The target is a DUF503 domain-containing protein from Candidatus Cloacimonadota.

Target sequence: MKIGNCVVEIYIPNTSTLKEKRSVIKGLKDRIHNKFNVSISEIDKNDNHKHSTIAFVTVSNSSRYTDKILAQVIKFMEKQKQFEIISYNTEIF

Starting nanobody, numbered sequentially along the chain: QVQLVESGGGLVQAGGSLRLSCAASGIIDDIAAMAWYRQDPGKQRALVARIYDNGGTYYDDSVKGRFTISRDNAKNTVHLQMNSLKPEDTAVYYCNAFLRSDFESYWGQGTQVTVSS

The two are predicted to dock like this:
């Protein structure tokens, strides 16, 4: 069993309220759930409208497949225009 | 206080190459990412390439395979190697740094890149 996780810091430049940020984050989570088999959540900075710490996880039998999924989610997030990735870290157990 | 100084822009013929450099100075305490943006007349700045502190990179689809971003952490410098340049690459290019310590984005003054046909 291989568990992959990624913690991502994002900057959301065009929001002025927490309600607006939560809509951006919900939209992101919905799009990721439609395309990838991962669990995803905001894990820090919930009270900040300009940035968010997001984590996602997946599991498989293969480190190679797990790493591929994590990379694909990151590349998908990098193409979204509503926010910017400023850093991320991945681990596979 | 952080200052970014860009260099390496100029005029080049199509098919040519340029190397942009950007050095960060001042009170620098944790640069999470460095990037190059471009701005066309009358438009907003658009991301061209980014490099993270873990060595990961992002490229806009229009520059993949032609441009290479690199980072010298010891000198807090980012470079953009621009190969196989096209007239469509003509723009003002801006260096950007995101500091984790204050969670803020800092910008250089811009450098003009002009590609003639």
């Amino acid at each position: 069993m291989k568990i992959g996780n990624c913690v991502v810091e994002i900057y959301i430049p065009n929001t002025s309220t927490l309600k607006e940020k939560r809509s951006v984050i919900k939209g992101l989570k919905d799009r990721i759930h439609n395309k990838f088999n991962v669990s995803i959540s905001e894990i820090d900075k919930n009270d900040n409208h300009k940035h968010s710490t997001i984590a996602f996880v997946t599991v498989s039998n293969s480190s190679r497949y797990t790493d591929k999924i994590l990379a694909q989610v990151i590349k998908f997030m990098e193409k979204q225009k509503q926010f910017e990735i400023i850093s991320y870290n991945t681990e596979i157990f | 206080q952080v200052q970014l100084v860009e260099s390496g822009g100029g005029l080049v013929q199509a098919g040519g190459s340029l190397r942009l450099s950007c050095a960060a100075s001042g009170i620098i305490d944790d640069i999470a990412a460095m990037a190059w943006y471009r701005q066309d007349p009358g438009k907003q700045r658009a991301l061209v390439a980014r490099i993270y502190d873990n060595g990961g990179t992002y490229y806009d689809d229009s520059v993949k395979g032609r441009f290479t971003i690199s980072r010298d952490n010891a000198k807090n410098t980012v470079h953009l190697q621009m190969n196989s340049l096209k007239p469509e690459d003509t723009a003002v290019y801006y260096c950007n740094a995101f500091l984790r310590s204050d969670f803020e984005s800092y910008w250089g003054q811009g450098t003009q890149v002009t590609v003639s046909s």

All structures and binding effects described here are computed, and none has been measured.

The first trial is R50Y+Y58H, in the binder's CDR2. R50 forms a salt bridge with target E84, and Y58 rests against target E78. The binder is predicted to bind much less readily. No reliable pose emerges, so there are no new contacts to inspect. Losing a positive charge beside two glutamates is a plausible cause, though the substitutions cannot be separated.

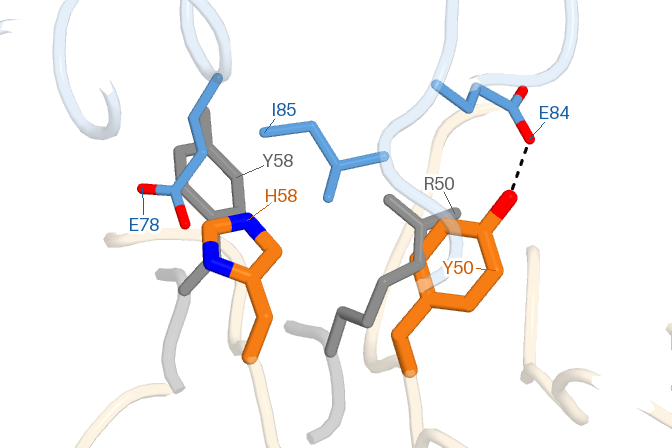
R50Y+Y58H near target E78, E84 and I85, with old side chains gray, new ones orange and target residues blue. Throughout, dashed lines are the polar contacts of just the one model drawn; a bond that most other predictions lack is treated as absent in the text.

Next comes N54D+F103T. Binder N54 hydrogen bonds to the backbone of target Y88, while F103, in CDR3, lies against target H51 and I86. The variant loses a great deal of predicted affinity, and its placement is uncertain. Aspartate lacks asparagine's hydrogen bond donor and threonine covers less surface than phenylalanine, so either could be responsible.

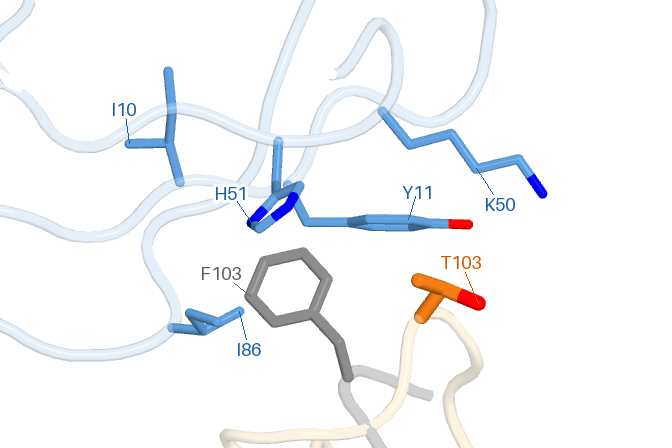
F103T, overlaid on the earlier pose, with target Y11, H51 and I86.

Y52L+F103T pairs that same threonine with a CDR2 substitution. Binder Y52 hydrogen bonds to target E78 and packs against I85, I86 and Y88. Carrying both, the binder is expected to be far weaker than the incumbent, still the starting design. It finds no convincing pose. Leucine cannot make the tyrosine's hydrogen bond, but F103T may share the blame.

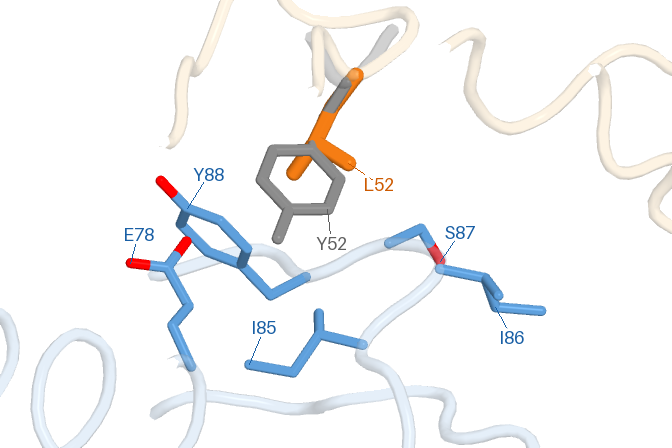
Y52L, overlaid on the earlier pose, with target E78, I85, I86 and Y88.

Y58F removes just the hydroxyl from the binder ring that leans on target E78. The predicted effect is a wash, and the incumbent stays. F58 still packs against E78 and also reaches K79 on the same helix, which suggests that the hydroxyl contributes little.

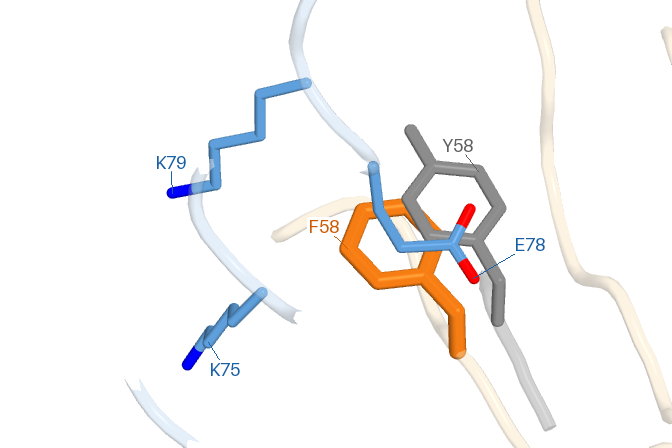
Y58F beside target K75, E78 and K79.

A33W enlarges a CDR1 residue that only grazes target I86. The variant is modelled to bind just like the incumbent and is not kept. The tryptophan hydrogen bonds to the backbone of target I85, and binder R100 gains contact with I86, but binder Y52 and F98 lose theirs. The gains and losses apparently cancel.

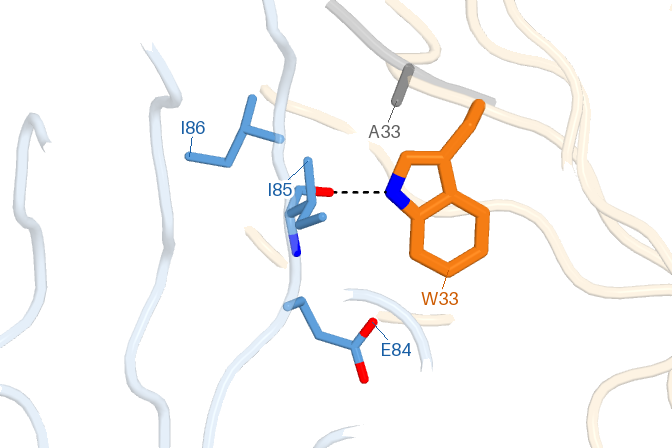
A33W beside target E84, I85 and I86.

Y58K+F103Y changes the binder ring on target E78 and the one on target H51 and I86. The prediction is that this variant binds far less strongly than the incumbent. No dependable pose is found. A lysine near E78 might look attractive, but it gives up ring packing and could be repelled by target K75 and K79. The added hydroxyl at 103 is also a suspect.

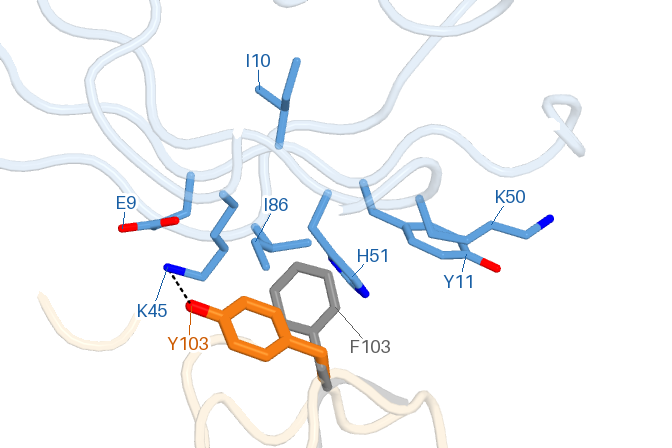
F103Y among target Y11, K50, H51 and I86.

In D29S+G56N, binder D29 in CDR1 has no lasting target contact, and G56 in CDR2 only brushes target Y88. The binder is now predicted to bind more readily, and this variant becomes the incumbent. N56 both packs against Y88 and hydrogen bonds to it. Elsewhere, binder Y52 reaches target S87, N54 bonds to target N89, and framework D61 adds a salt bridge with target K75 to its existing one with K79. S29 stays out of contact, making N56 the likelier contributor, although neither is tested alone.

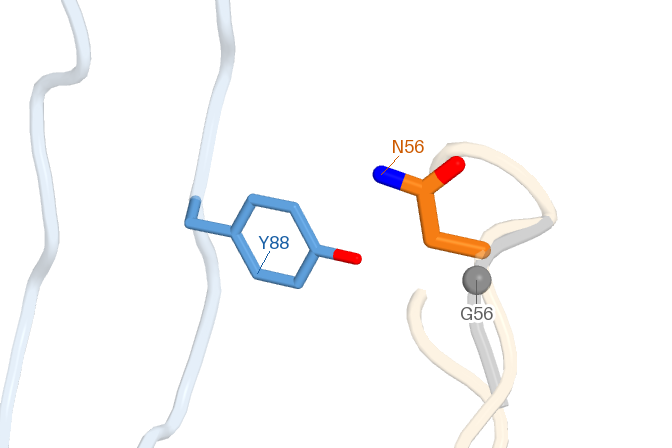
G56N beside target Y88.

N56I swaps the amide that bonds to and packs on target Y88 for a hydrocarbon of similar size. The variant loses computed affinity and is dropped. Isoleucine keeps the packing but not the hydrogen bond, and binder N54 loses its bonds to target Y88 and N89. Binder S105 gains contact with target Y11, evidently too little to compensate. Asparagine at 56 seems to support a small polar network.

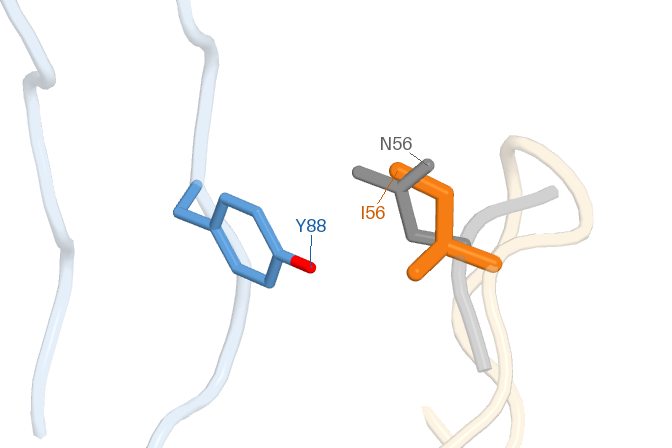
N56I beside target Y88.

L99I alters a CDR3 residue with no persistent target contact. With it, the binder is predicted to be stronger than the incumbent, which it replaces. I99 makes no steady contact either, but binder S105 gains a hydrogen bond to target E84, and binder K64 no longer sits close to the like charge of target K75. The effect looks indirect, perhaps through the beta-branched side chain adjusting the loop.

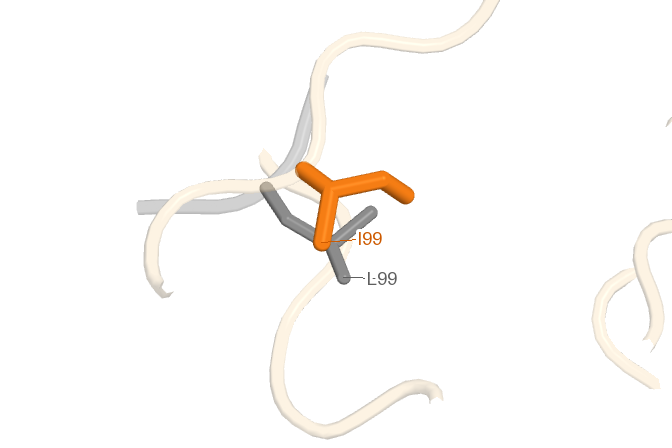
L99I, with no target residue close enough to be drawn.

R100P+S105Y stays in CDR3. In the incumbent, R100 forms a salt bridge with target E9, while S105 touches target Y11 and bonds to E84. The predicted result is a severe impairment. The complex has no well-defined pose. Proline removes the charge and constrains the backbone, and tyrosine may be too large for the serine's place.

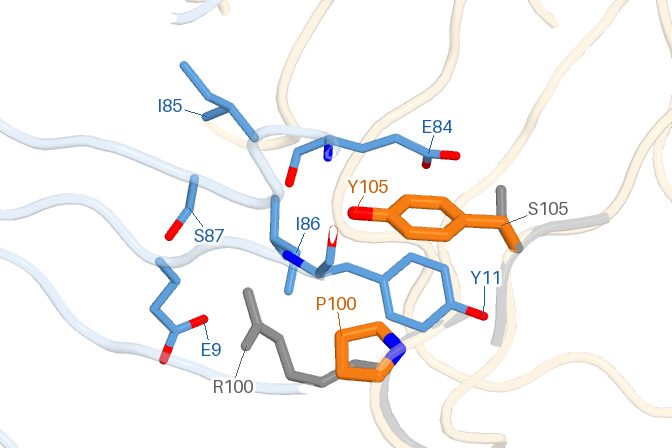
R100P+S105Y, overlaid on the earlier pose, with target E9, Y11 and E84.

R50G strips away the binder arginine, whose salt bridge in the incumbent is with target E78. This variant is expected to bind much more loosely. It cannot be placed with confidence. As a single substitution, it shows that position 50 matters in its own right, probably for its charge, though glycine also leaves a gap and loosens the backbone.

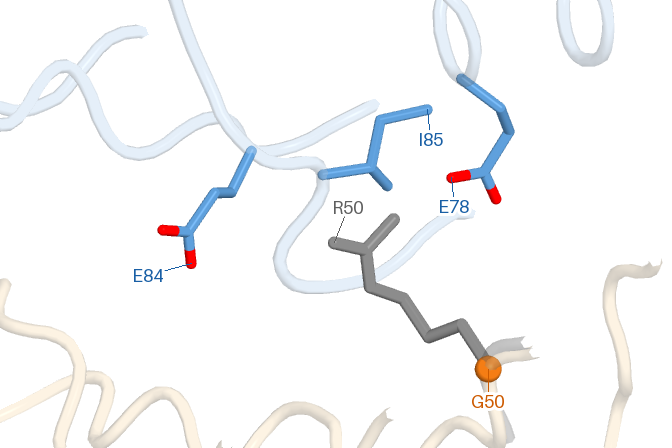
R50G, overlaid on the earlier pose, with target E78, E84 and I85.

N54R lengthens the binder residue that hydrogen bonds to the target's Y88 backbone and to N89. In the model, the variant binds less strongly than the incumbent. Arginine only skims those two residues, and although binder N56 gains a bond to Y88, that does not make up the loss. The short amide presumably suits the spacing along this strand better.

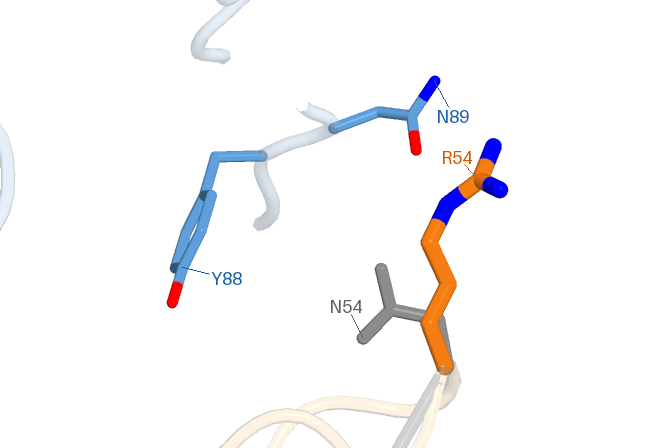
N54R beside target Y88 and N89.

A33L+Y52S enlarges one binder side chain and shrinks another. A33 lightly touches target I85 and I86, while Y52 bonds to E78 and covers I85 through Y88. The binder is predicted to bind far less readily. No trustworthy pose results. Since position 33 tolerated tryptophan earlier, suspicion falls mainly on losing the tyrosine.

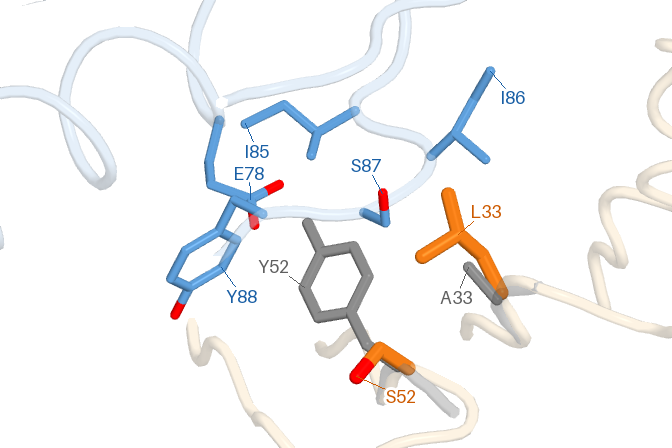
A33L+Y52S, overlaid on the earlier pose, with target E78 and I85 through Y88.

R50W+N54L puts hydrophobic residues in place of the binder's salt bridge to target E78 and its hydrogen bonds to target Y88 and N89. The variant suffers a large loss of predicted affinity. Its pose is unresolved. Both positions have already proved sensitive alone, and greasy bulk seems a poor substitute for these polar contacts.

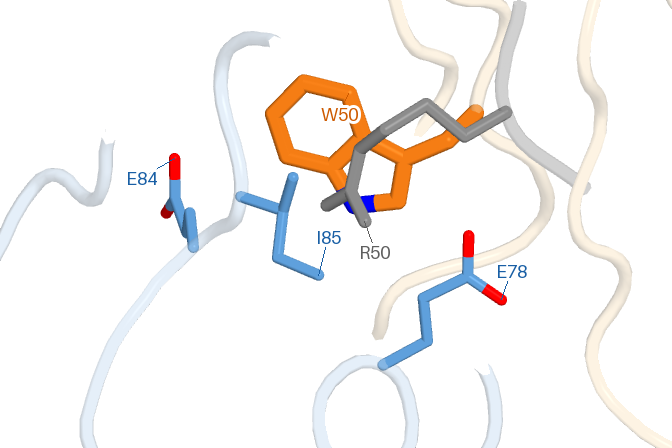
R50W beside target E78, E84 and I85.

N56D+I99L charges the binder residue that packs on target Y88 and bonds to its backbone, and restores leucine at the noncontacting position 99. Carrying these, the binder is expected to be much weaker than the incumbent. D56 still packs against and bonds to Y88, and binder R100 gains a bond to target S87. However, the salt bridges from binder R50 to target E78 and from D61 to K75 disappear, as does the bond from N54 to N89. Undoing a favorable substitution probably costs something, and the new charge may unsettle CDR2 as well.

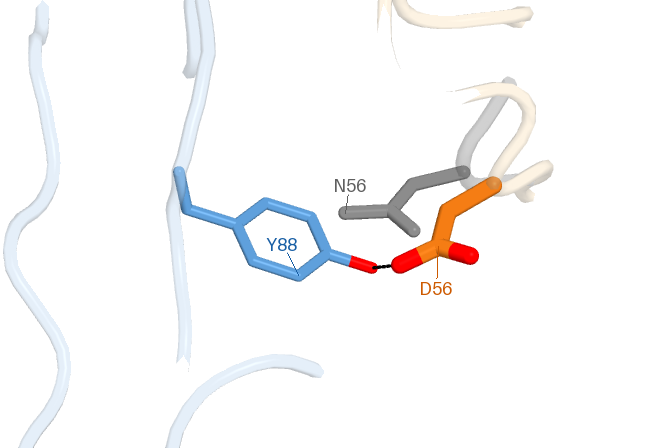
N56D beside target Y88.

In T57I+F103Q, binder T57 in CDR2 hardly reaches target Y88, whereas F103 now packs against target Y11, K50, H51 and I86. The prediction is an improvement, and both substitutions pass into the new incumbent. Q103 packs on H51 and makes a backbone hydrogen bond with it, while I57 has no stable contact. Binder F98 also reaches H51 and framework Q44 meets target K81, although binder E104 loses a bond to target Y11. A better fit around H51 may explain the gain, but I57 could contribute indirectly. Clearly, an aromatic ring at 103 is not essential.

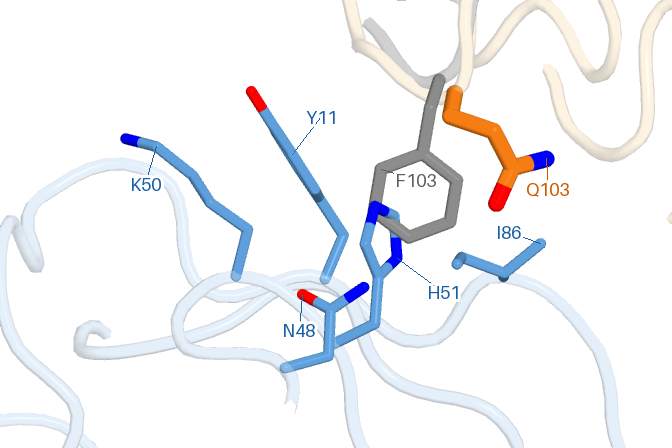
F103Q among target Y11, K50, H51 and I86.

Y58D+N96D introduces two acids into the binder, where Y58 packs against target E78 and N96, in CDR3, just grazes target E84. The variant is predicted to bind far more loosely. It settles into no credible pose. Each aspartate would face a glutamate, so repulsion is a likely reason, along with the missing ring at 58.

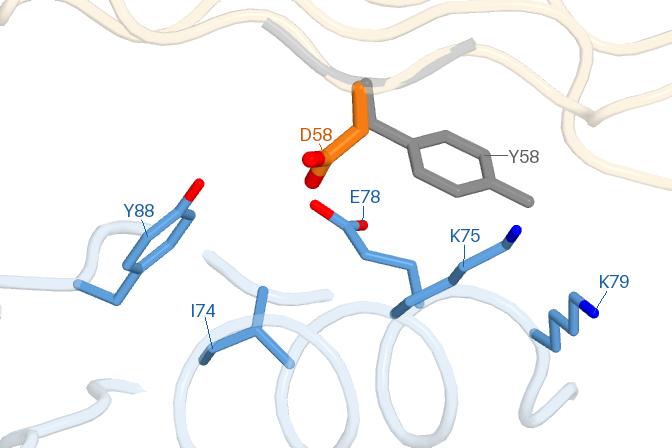
Y58D, overlaid on the earlier pose, with target K75, E78 and K79.

Y52R replaces the binder tyrosine that bonds to target E78 and lies across I85 through Y88. The model has this variant binding much less strongly than the incumbent. The nanobody adopts a different pose, with R52 forming a salt bridge to target E84 and hydrogen bonds to the backbone of E78, Q80 and F83. Those polar contacts apparently cannot replace the arrangement that the ring supports.

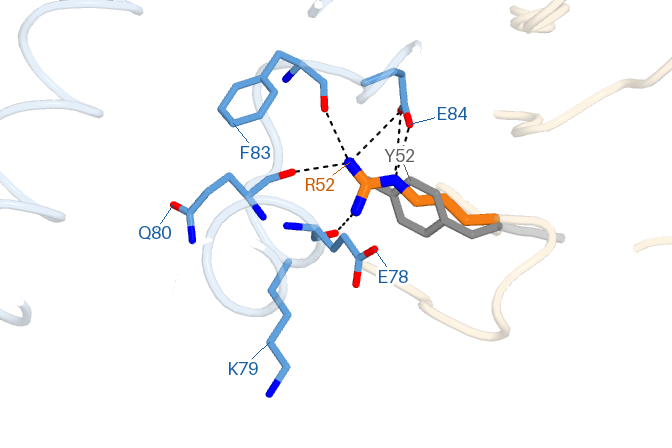
Y52R, with the old binder overlaid on the new pose, near target E78, Q80, F83 and E84.

Y52I tries a branched hydrocarbon at the same position between target E78 and the strand. The binder is again predicted to bind far less readily. No clear pose is obtained. Hydrophobicity alone seems insufficient, and the failures of leucine, serine, arginine and isoleucine all fit a need for a flat ring with a polar tip.

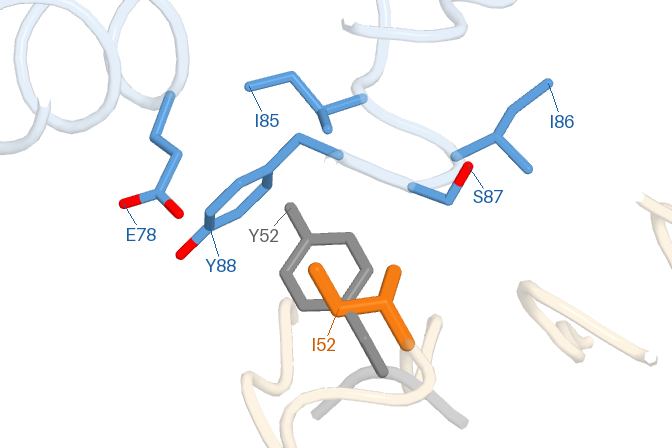
Y52I beside target E78 and I85 through Y88.

The best design carries D29S+G56N+T57I+L99I+F103Q. It has a confidently modelled interface and is predicted to bind far better than the starting nanobody.

Final sequence: QVQLVESGGGLVQAGGSLRLSCAASGIISDIAAMAWYRQDPGKQRALVARIYDNGNIYYDDSVKGRFTISRDNAKNTVHLQMNSLKPEDTAVYYCNAFIRSDQESYWGQGTQVTVSS

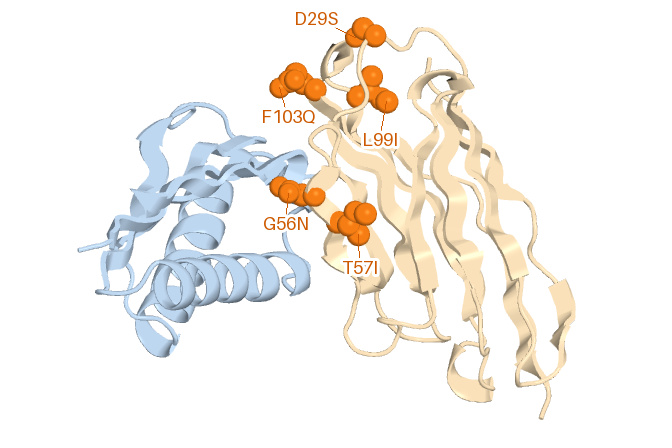
The final complex, with the target pale blue, the binder pale orange and the substituted side chains as orange spheres.

The predictions favor a binder that spans the target's helix around E78 and its strand from E84 to N89. CDR2 carries much of this, with arginine at 50 pairing with a glutamate, tyrosine at 52 linking E78 to the strand, and asparagines at 54 and 56 bonding around Y88 and N89. Position 58 appears to want a ring, either tyrosine or phenylalanine. In the framework, D61 complements target K75 and K79, L47 packs against E78, and Q44 and R45 meet K81.

In CDR3, the favored arrangement has F98 against target Y11, H51 and I86, glutamine at 103 beside H51 (tested only with I57), serine at 105 bonding to E84, and isoleucine at 99 away from the interface. The predictions argue against replacing R50 or Y52, trading the CDR2 amides for long or hydrophobic side chains, and, on the evidence of a paired substitution, placing acids opposite E78 and E84.